# Sequence edits in a minibinder against a Salinisphaera cyclase/dehydrase

Target, cyclase/dehydrase from Salinisphaera: MAPVVVFGLLHGAVAQAATVEHLTVSRDHKAYVVAARLRVDAPIGPVYAAATDFERLPDYTSMIESTRMIGNNELSSRMRLCVLWYCKTVRQVMRYRLTPRRRIDMTVVPGRGDLSAGQAHWRFAAAKDHATNLRFRARIVPGFWVPPLIGPWAVARALRQQVAATAAAIERLARRRAGLTDKSSS

Starting binder: DPLRRALARRLQRLAELLEREKDAGNVGGPVWRAIARRIIATWARYVELAPDEDQLRGFERLLRWLRALVDNPAFRARVDENLERVREIRRRM

Backbone model:
């Protein structure tokens, strides 16, 4: 009898959040350049549906405070970025273009938020074991001052956290859409 | 911890005030420096309550930047006191 083995299984089961396989943030003048590869444990159909369900995503992560689709393929969003004790709400309007089951492309609408410029691109590909590979690339120019106390390294850290949290939210919603068990359940 | 949360809220408000002074063109001026001193004092208390390396790195980065920016002996002395405080906290970790 191995009661220790049963005990270890019950305590060792942590639901796998979206796996960040690679994530970089770099500077190019005033821009922050983000590149990420992620794996989401859900099929591509539900994953793409979740990722484009923009108004549901705030229910799955507090880092997305609110979203509103405002016609003409524009998305208004408020995101709370916190590094250390410092938090800033970043408001933005982005125009999006959807290529079903393949891409989401977003571009900042100038003058309608806290970013001076930006674009973000998600690409989706089916992977083994009913999973989905995501590639994320973005170039973002803040329209706000970055205080010295949070510096570029802190902005990079906040962007890494935002990408990871968004991917985890997509995974949770996608698994729910697919009828899969929440992996944090034991 | 209620005290730690209160200090974090105070730091947030002070950072917003500092940004407003920067927008007004007053970086390094007397009001700006007064706000910076309050950030230093408040952040020092915040770190002491629950030391962690990310907080220490951020605090040390601010202190060194302020020292290079502000040519005022009393202010620099305050910064140097806090740089030593960072080193002491780090040794205890």
């Amino acid at each position: 009898m191995a009661p220790v083995v049963v005990f270890g299984l019950l305590h060792g089961a942590v639901a796998q959040a979206a796996t960040v396989e690679h994530l970089t943030v770099s500077r190019d003048h005033k821009a922050y350049v983000v590149a990420a590869r992620l794996r989401v444990d859900a099929p591509i159909g539900p994953v793409y549906a979740a990722a484009t369900d923009f108004e549901r995503l705030p229910d799955y992560t507090s880092m997305i405070e609110s979203t509103r689709m405002i016609g003409n393929n524009e998305l208004s969003s408020r995101m709370r970025l916190c590094v250390l004790w410092y938090c800033k709400t970043v408001r933005q309007v982005m125009r999006y273009r959807l290529t079903p089951r393949r891409r989401i492309d977003m571009t900042v609408v100038p003058g309608r938020g806290d970013l001076s410029a930006g674009q973000a691109h998600w690409r989706f590909a089916a992977a083994k074991d009913h999973a989905t590979n995501l590639r994320f690339r973005a170039r973002i120019v803040p329209g706000f001052w970055v205080p010295p106390l949070i510096g570029p390294w802190a902005v990079a850290r906040a962007l890494r956290q935002q990408v990871a949290a968004t991917a985890a939210a997509i995974e949770r919603l996608a698994r729910r859409r697919a009828g899969l068990t929440d992996k944090s359940s034991s | 911890d209620p005290l730690r949360r209160a200090l974090a809220r105070r730091l947030q408000r002070l950072a917003e005030l500092l940004e407003r002074e920067k927008d007004a063109g007053n970086v390094g001026g007397p009001v700006w420096r007064a706000i910076a001193r309050r950030i230093i004092a408040t952040w020092a208390r915040y770190v002491e309550l629950a030391p962690d390396e990310d907080q220490l790195r951020g605090f040390e980065r601010l202190l060194r930047w302020l020292r290079a920016l502000v040519d005022n002996p009393a202010f620099r002395a305050r910064v140097d006191e806090n740089l030593e405080r960072v080193r002491e906290i780090r040794r205890r970790m």

All structures and outcomes below were computed, and remain predictions that no experiment has checked.

(1) The Q12F+Q55M mutant greatly underperformed the starting binder in silico. Binder Gln12, in helix 1, had hydrogen-bonded to the backbone of target Cys87, and binder Gln55, in helix 3, had rested on target Leu84. The mutant could not be placed reliably. Phenylalanine cannot make that bond, a possible cause, though neither edit was tested alone.

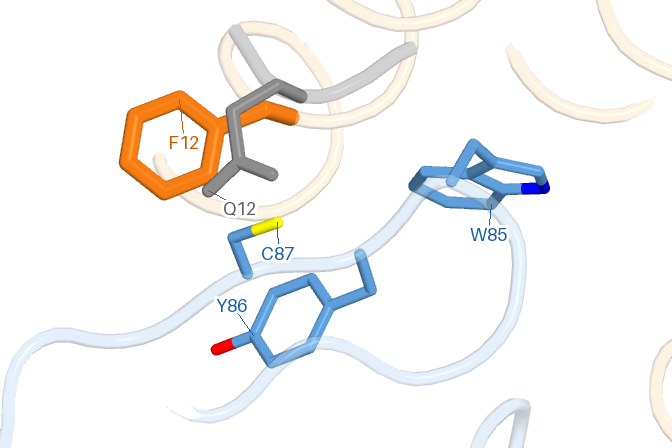
Q12F overlaid on the earlier pose, with the old side chain gray, the new one orange, and target Trp85, Tyr86 and Cys87 blue. Dashes in these pictures mark polar contacts in a single prediction; the discussion ignores those that don't recur across predictions.

(2) K22H was predicted to be advantageous and became the running best. The helix 1 lysine had lain against target Trp145; histidine kept that contact and added a hydrogen bond, suggesting that a polar ring suited this loop tryptophan. Binder Arg61 also moved from target Trp153 to Gly151.

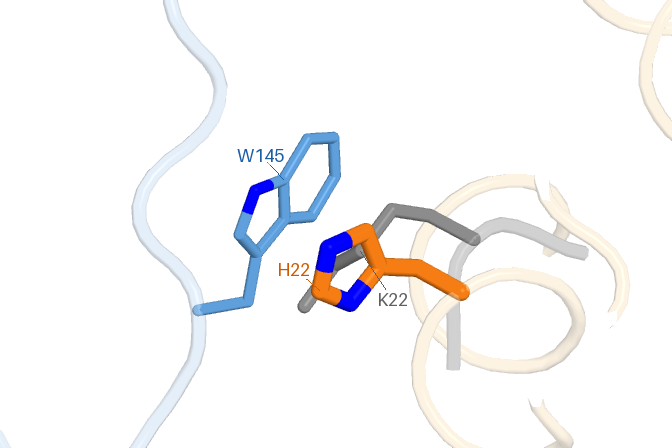
K22H beside target Trp145.

(3) With A8R, predicted binding was weaker than for the running best. Arginine reached from helix 1 onto target Trp85, which alanine had only grazed, but binder Arg61 and Leu62 lost contact with target Gly151 and Leu149, respectively. These changes did not clearly explain the decline.

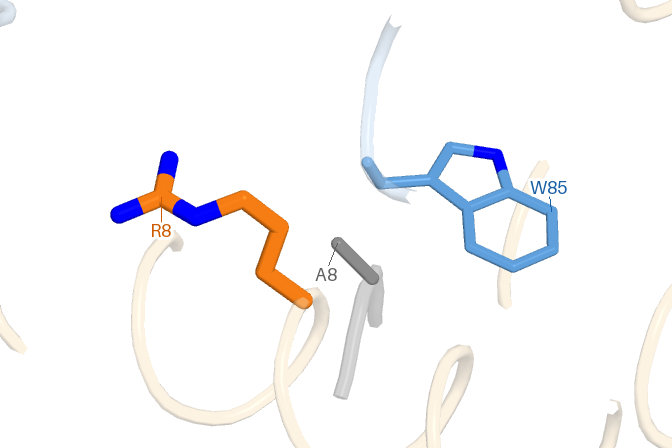
A8R beside target Trp85.

(4) W43Y+D54E+Q55M+G58A was predicted to be severely damaging. The binder shifted, and its helix 2 residue 43 lost its close fit against target Leu84, Trp85 and Leu149. The salt bridge from binder position 54 switched from target Arg157 to Lys88, and all three edited helix 3 residues met target Trp145. No single edit could be blamed.

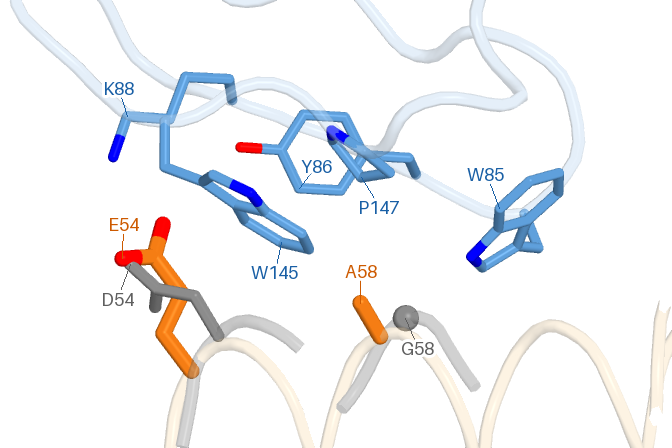
D54E and G58A near target Trp85, Lys88 and Trp145, with the old binder overlaid on the new pose.

(5) H22Y+W43M+R61V underperformed by a wide margin in silico. No dependable pose emerged. Three interface residues of the binder had been replaced together: His22, which hydrogen-bonded to target Trp145; Trp43, which covered target Leu84, Trp85 and Leu149; and Arg61, which hydrogen-bonded to the backbone of target Pro148, as a valine side chain cannot.

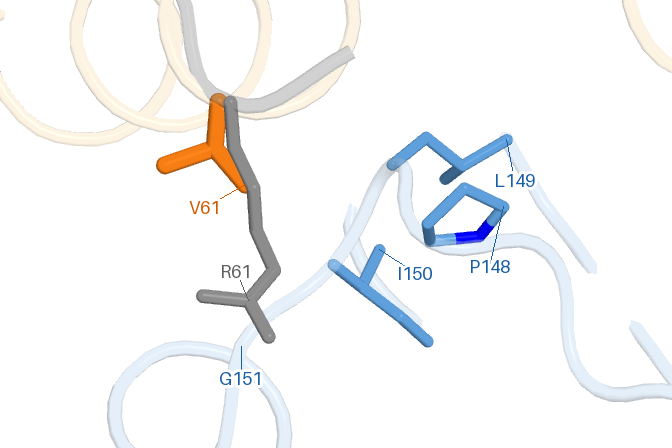
R61V overlaid on the earlier pose, with target Pro148, Leu149, Ile150 and Gly151.

(6) Predicted binding was stronger with A15M+A44L, and both edits were carried forward. In helix 1, binder Met15 kept alanine's contacts with target Trp85 and Tyr86 and extended to Pro147. Its flexible, nonpolar chain plausibly suited these rings, although binder Leu44, without steady target contact, may have contributed indirectly. The two contacts lost in mutant 3 were lost here too, so they appeared dispensable.

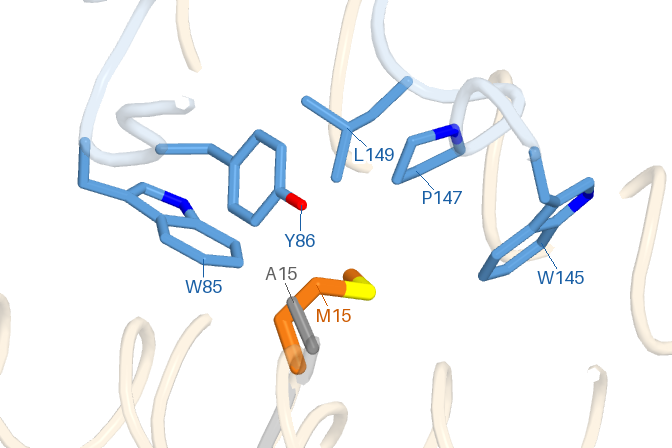
A15M among target Trp85, Tyr86, Trp145 and Pro147.

(7) L11W+W65M gave far weaker predicted binding. Binder Leu11 had sat against target Trp85, and binder Trp65 against target Trp145 and Pro148; the mutant's placement was uncertain. Crowding in helix 1 or loss of a broad aromatic face in helix 3 could have been responsible.

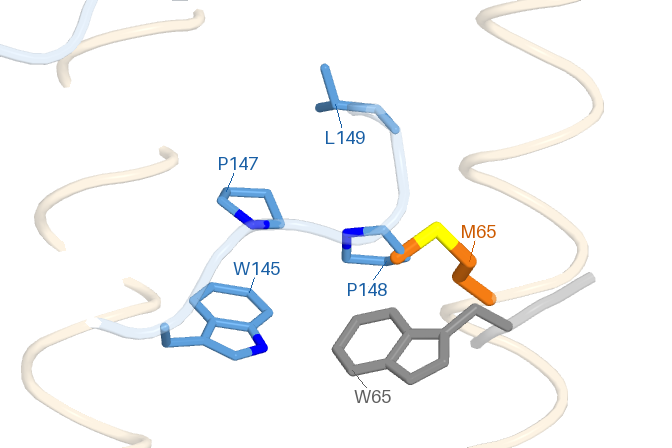
W65M overlaid on the earlier pose, with target Trp145, Pro147 and Pro148.

(8) D23N+W43Y+Y46F outperformed the running best in silico and replaced it. In helix 2, binder Tyr43 gave up target Leu84 but hydrogen-bonded to Trp85 while still touching it and Leu149. Binder Phe46 stayed on target Trp85, and binder Asn23 remained peripheral. Elsewhere, binder Met15 reached target Trp145, and binder Asp54 hydrogen-bonded to target Trp153. The Tyr43 hydroxyl may have helped the binder, but W43Y had also been in mutant 4, so any benefit depended on context.

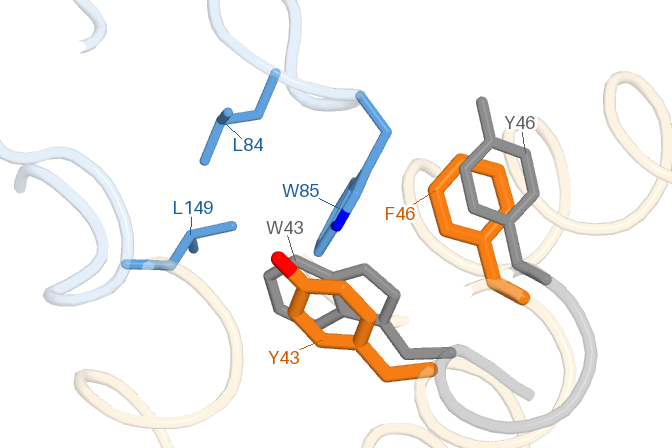
W43Y and Y46F with target Leu84, Trp85 and Leu149.

(9) Q12W+D54V+G58F was predicted to be highly damaging. The edits removed the binder amide that bonded to target Cys87 and the carboxylate that engaged target Trp153 and Arg157, and put a ring where glycine had skirted target Leu84. Without a trustworthy pose, the cause stayed unresolved.

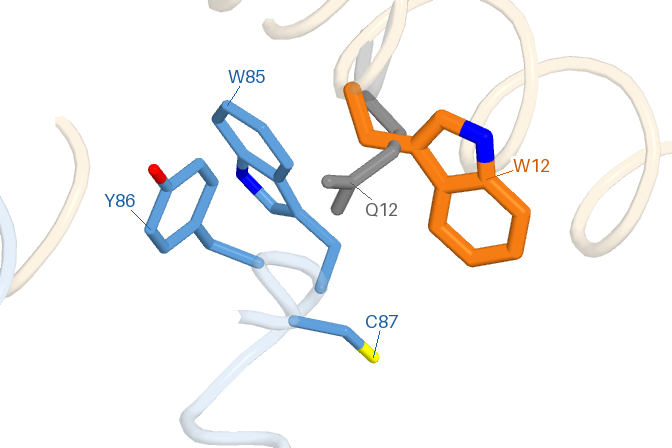
Q12W overlaid on the earlier pose, with target Trp85, Tyr86 and Cys87.

(10) For Q12E+L62M, predicted binding was much weaker. Binder Glu12 formed a salt bridge with target Arg80 in place of the backbone bond to Cys87, and binder Glu19 lost its polar links to target Tyr86 and Lys88. Binder Met62 settled on target Leu149 as binder Tyr43 left it. The new contacts apparently did not compensate for those lost along the target strand.

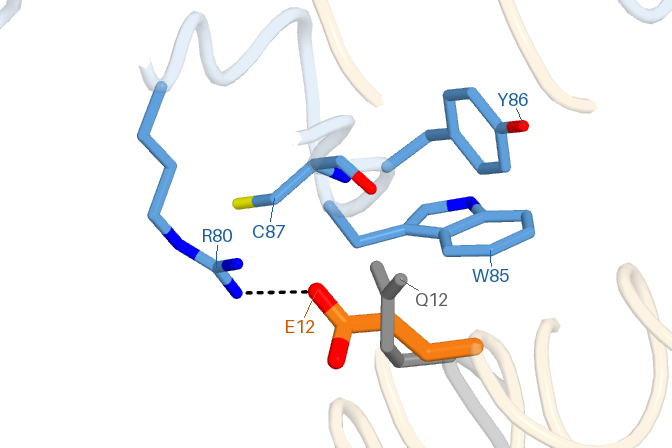
Q12E with target Arg80, Tyr86 and Cys87.

(11) P2E+A8E+F46L+D54E heavily underperformed in silico. Binder Glu54 kept the salt bridge to target Arg157 but not the hydrogen bond to Trp153. Binder Glu8 met target Trp85, whereas binder Leu46 scarcely reached it, and binder Glu2 made no steady contact. Reduced aromatic cover of target Trp85 was one possible cause.

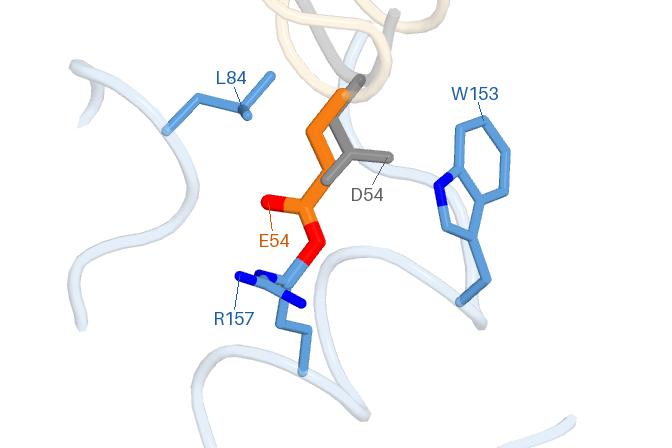
D54E with target Leu84, Trp153 and Arg157.

(12) W32F+L44A+Q55E+L69N was predicted to be advantageous and became the running best, restoring binder Ala44. Of the edited positions, only 55 steadily touched the target, at Leu84 both before and after. Binder His22 regained a hydrogen bond to target Trp145, binder Arg61 gained one to the backbone of target Ile150, and binder Asp54 leaned on target Trp153. The benefit may thus have been indirect.

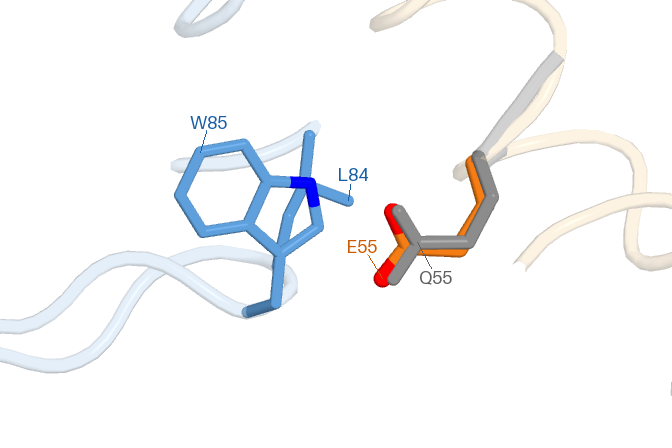
Q55E beside target Leu84 and Trp85.

(13) L11M+E19M+Y43F+L62M led to far weaker predicted binding. Binder Met19 offered only nonpolar contact where glutamate had hydrogen-bonded to target Tyr86 and paired with Lys88, and binder Phe43 lacked the hydroxyl for bonding to target Trp85. Binder Met11 stayed on that tryptophan, while binder Met62 drew back from target Pro148 and Leu149. The lost polar bonds probably contributed.

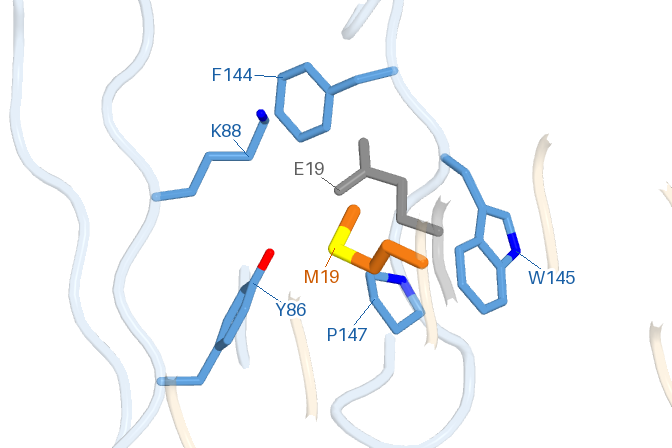
E19M with target Tyr86, Lys88, Trp145 and Pro147.

(14) G58F+R61F+L62E, all in helix 3, was predicted to be very damaging. Binder Phe58 gained contact with target Leu84, Trp85, Ile150 and Trp153, but binder Phe61 could not reproduce arginine's bonds to the backbone of target Pro148 and Ile150. Binder Glu62 also set a charge against nonpolar target Leu149. These costs may have outweighed the added packing.

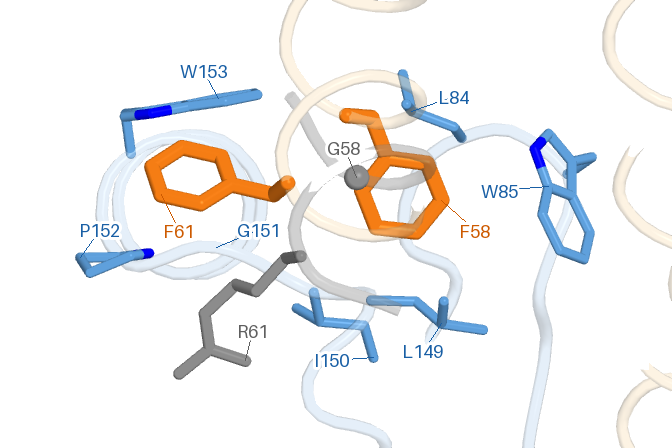
R61F and G58F with target Leu84, Trp85, Leu149, Ile150 and Trp153.

(15) A8T+L11Y+R57E+R61I greatly underperformed the running best in silico. Binder Leu11 had contacted target Trp85, binder Arg57 had lain along target Trp153, and binder Arg61 had bonded to the target's loop backbone. An isoleucine side chain cannot supply such bonds, but with no reliable pose this explanation remained tentative.

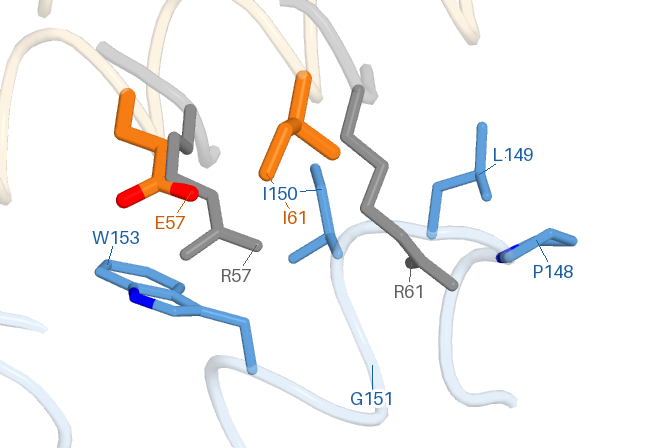
R61I and R57E overlaid on the earlier pose, with target Pro148, Ile150 and Trp153.

(16) D54A was predicted to be tolerated, performing about as well as the running best, which was retained. Alanine still touched Trp153 and Arg157 on the target helix but lacked the salt bridge to the latter, suggesting that this ion pair added little.

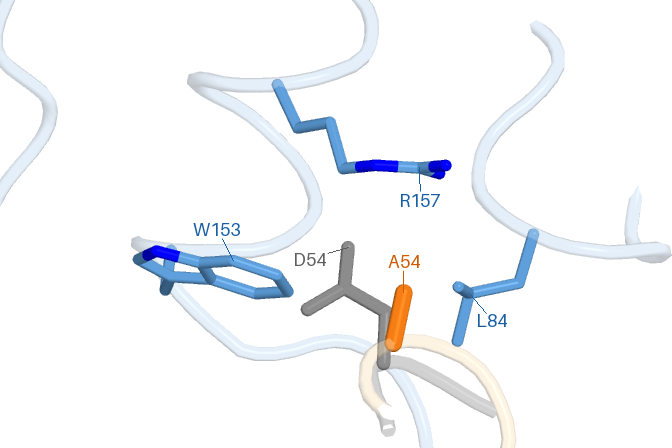
D54A with target Leu84, Trp153 and Arg157.

The best design overall was mutant 12, which carried A15M+K22H+D23N+W32F+W43Y+Y46F+Q55E+L69N. It far outperformed the starting binder in silico, and its interface was modelled with confidence.

Final binder: DPLRRALARRLQRLMELLEREHNAGNVGGPVFRAIARRIIATYARFVELAPDEDELRGFERLLRWLRANVDNPAFRARVDENLERVREIRRRM

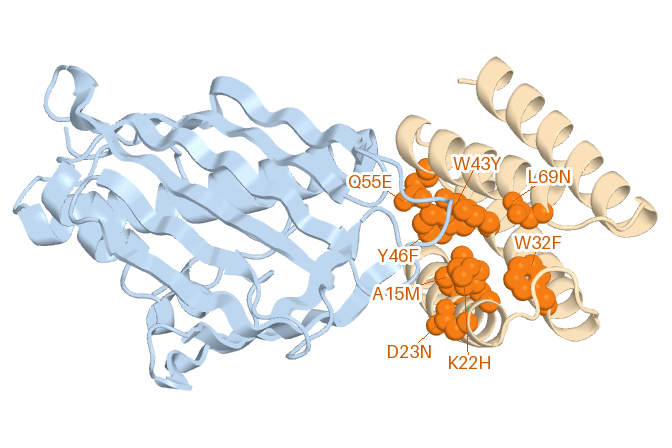
The final complex, with the target pale blue, the binder pale orange and side chains differing from the start as orange spheres.

Overall, the predictions favored nonpolar and aromatic cover of the target's loops. Binder Leu11, Met15, Tyr43 and Phe46 surrounded target Trp85, while binder Met15, Leu62 and Trp65 met the target stretch from Trp145 to Leu149. Binder Glu55 and Arg57 extended the contact to target Leu84 and Trp153, respectively.

The favored designs also placed polar groups around this patch: an amide at binder position 12 for the backbone of target Cys87, a carboxylate at 19 for target Tyr86 and Lys88, histidine at 22 for target Trp145, a phenol at 43 for target Trp85, and arginine at 61 for the backbone of target Pro148 and Ile150, despite the nearby like charge of target Arg27. Of these, only the histidine's benefit was isolated. Binder position 54 accepted aspartate or alanine.

The predictions disfavored arginine at binder position 8, along with combinations that put large rings at 11, 12 or 58, removed rings at 46 or 65, or replaced the hydrogen-bonding side chains at 12, 19 or 61, even where new contacts formed.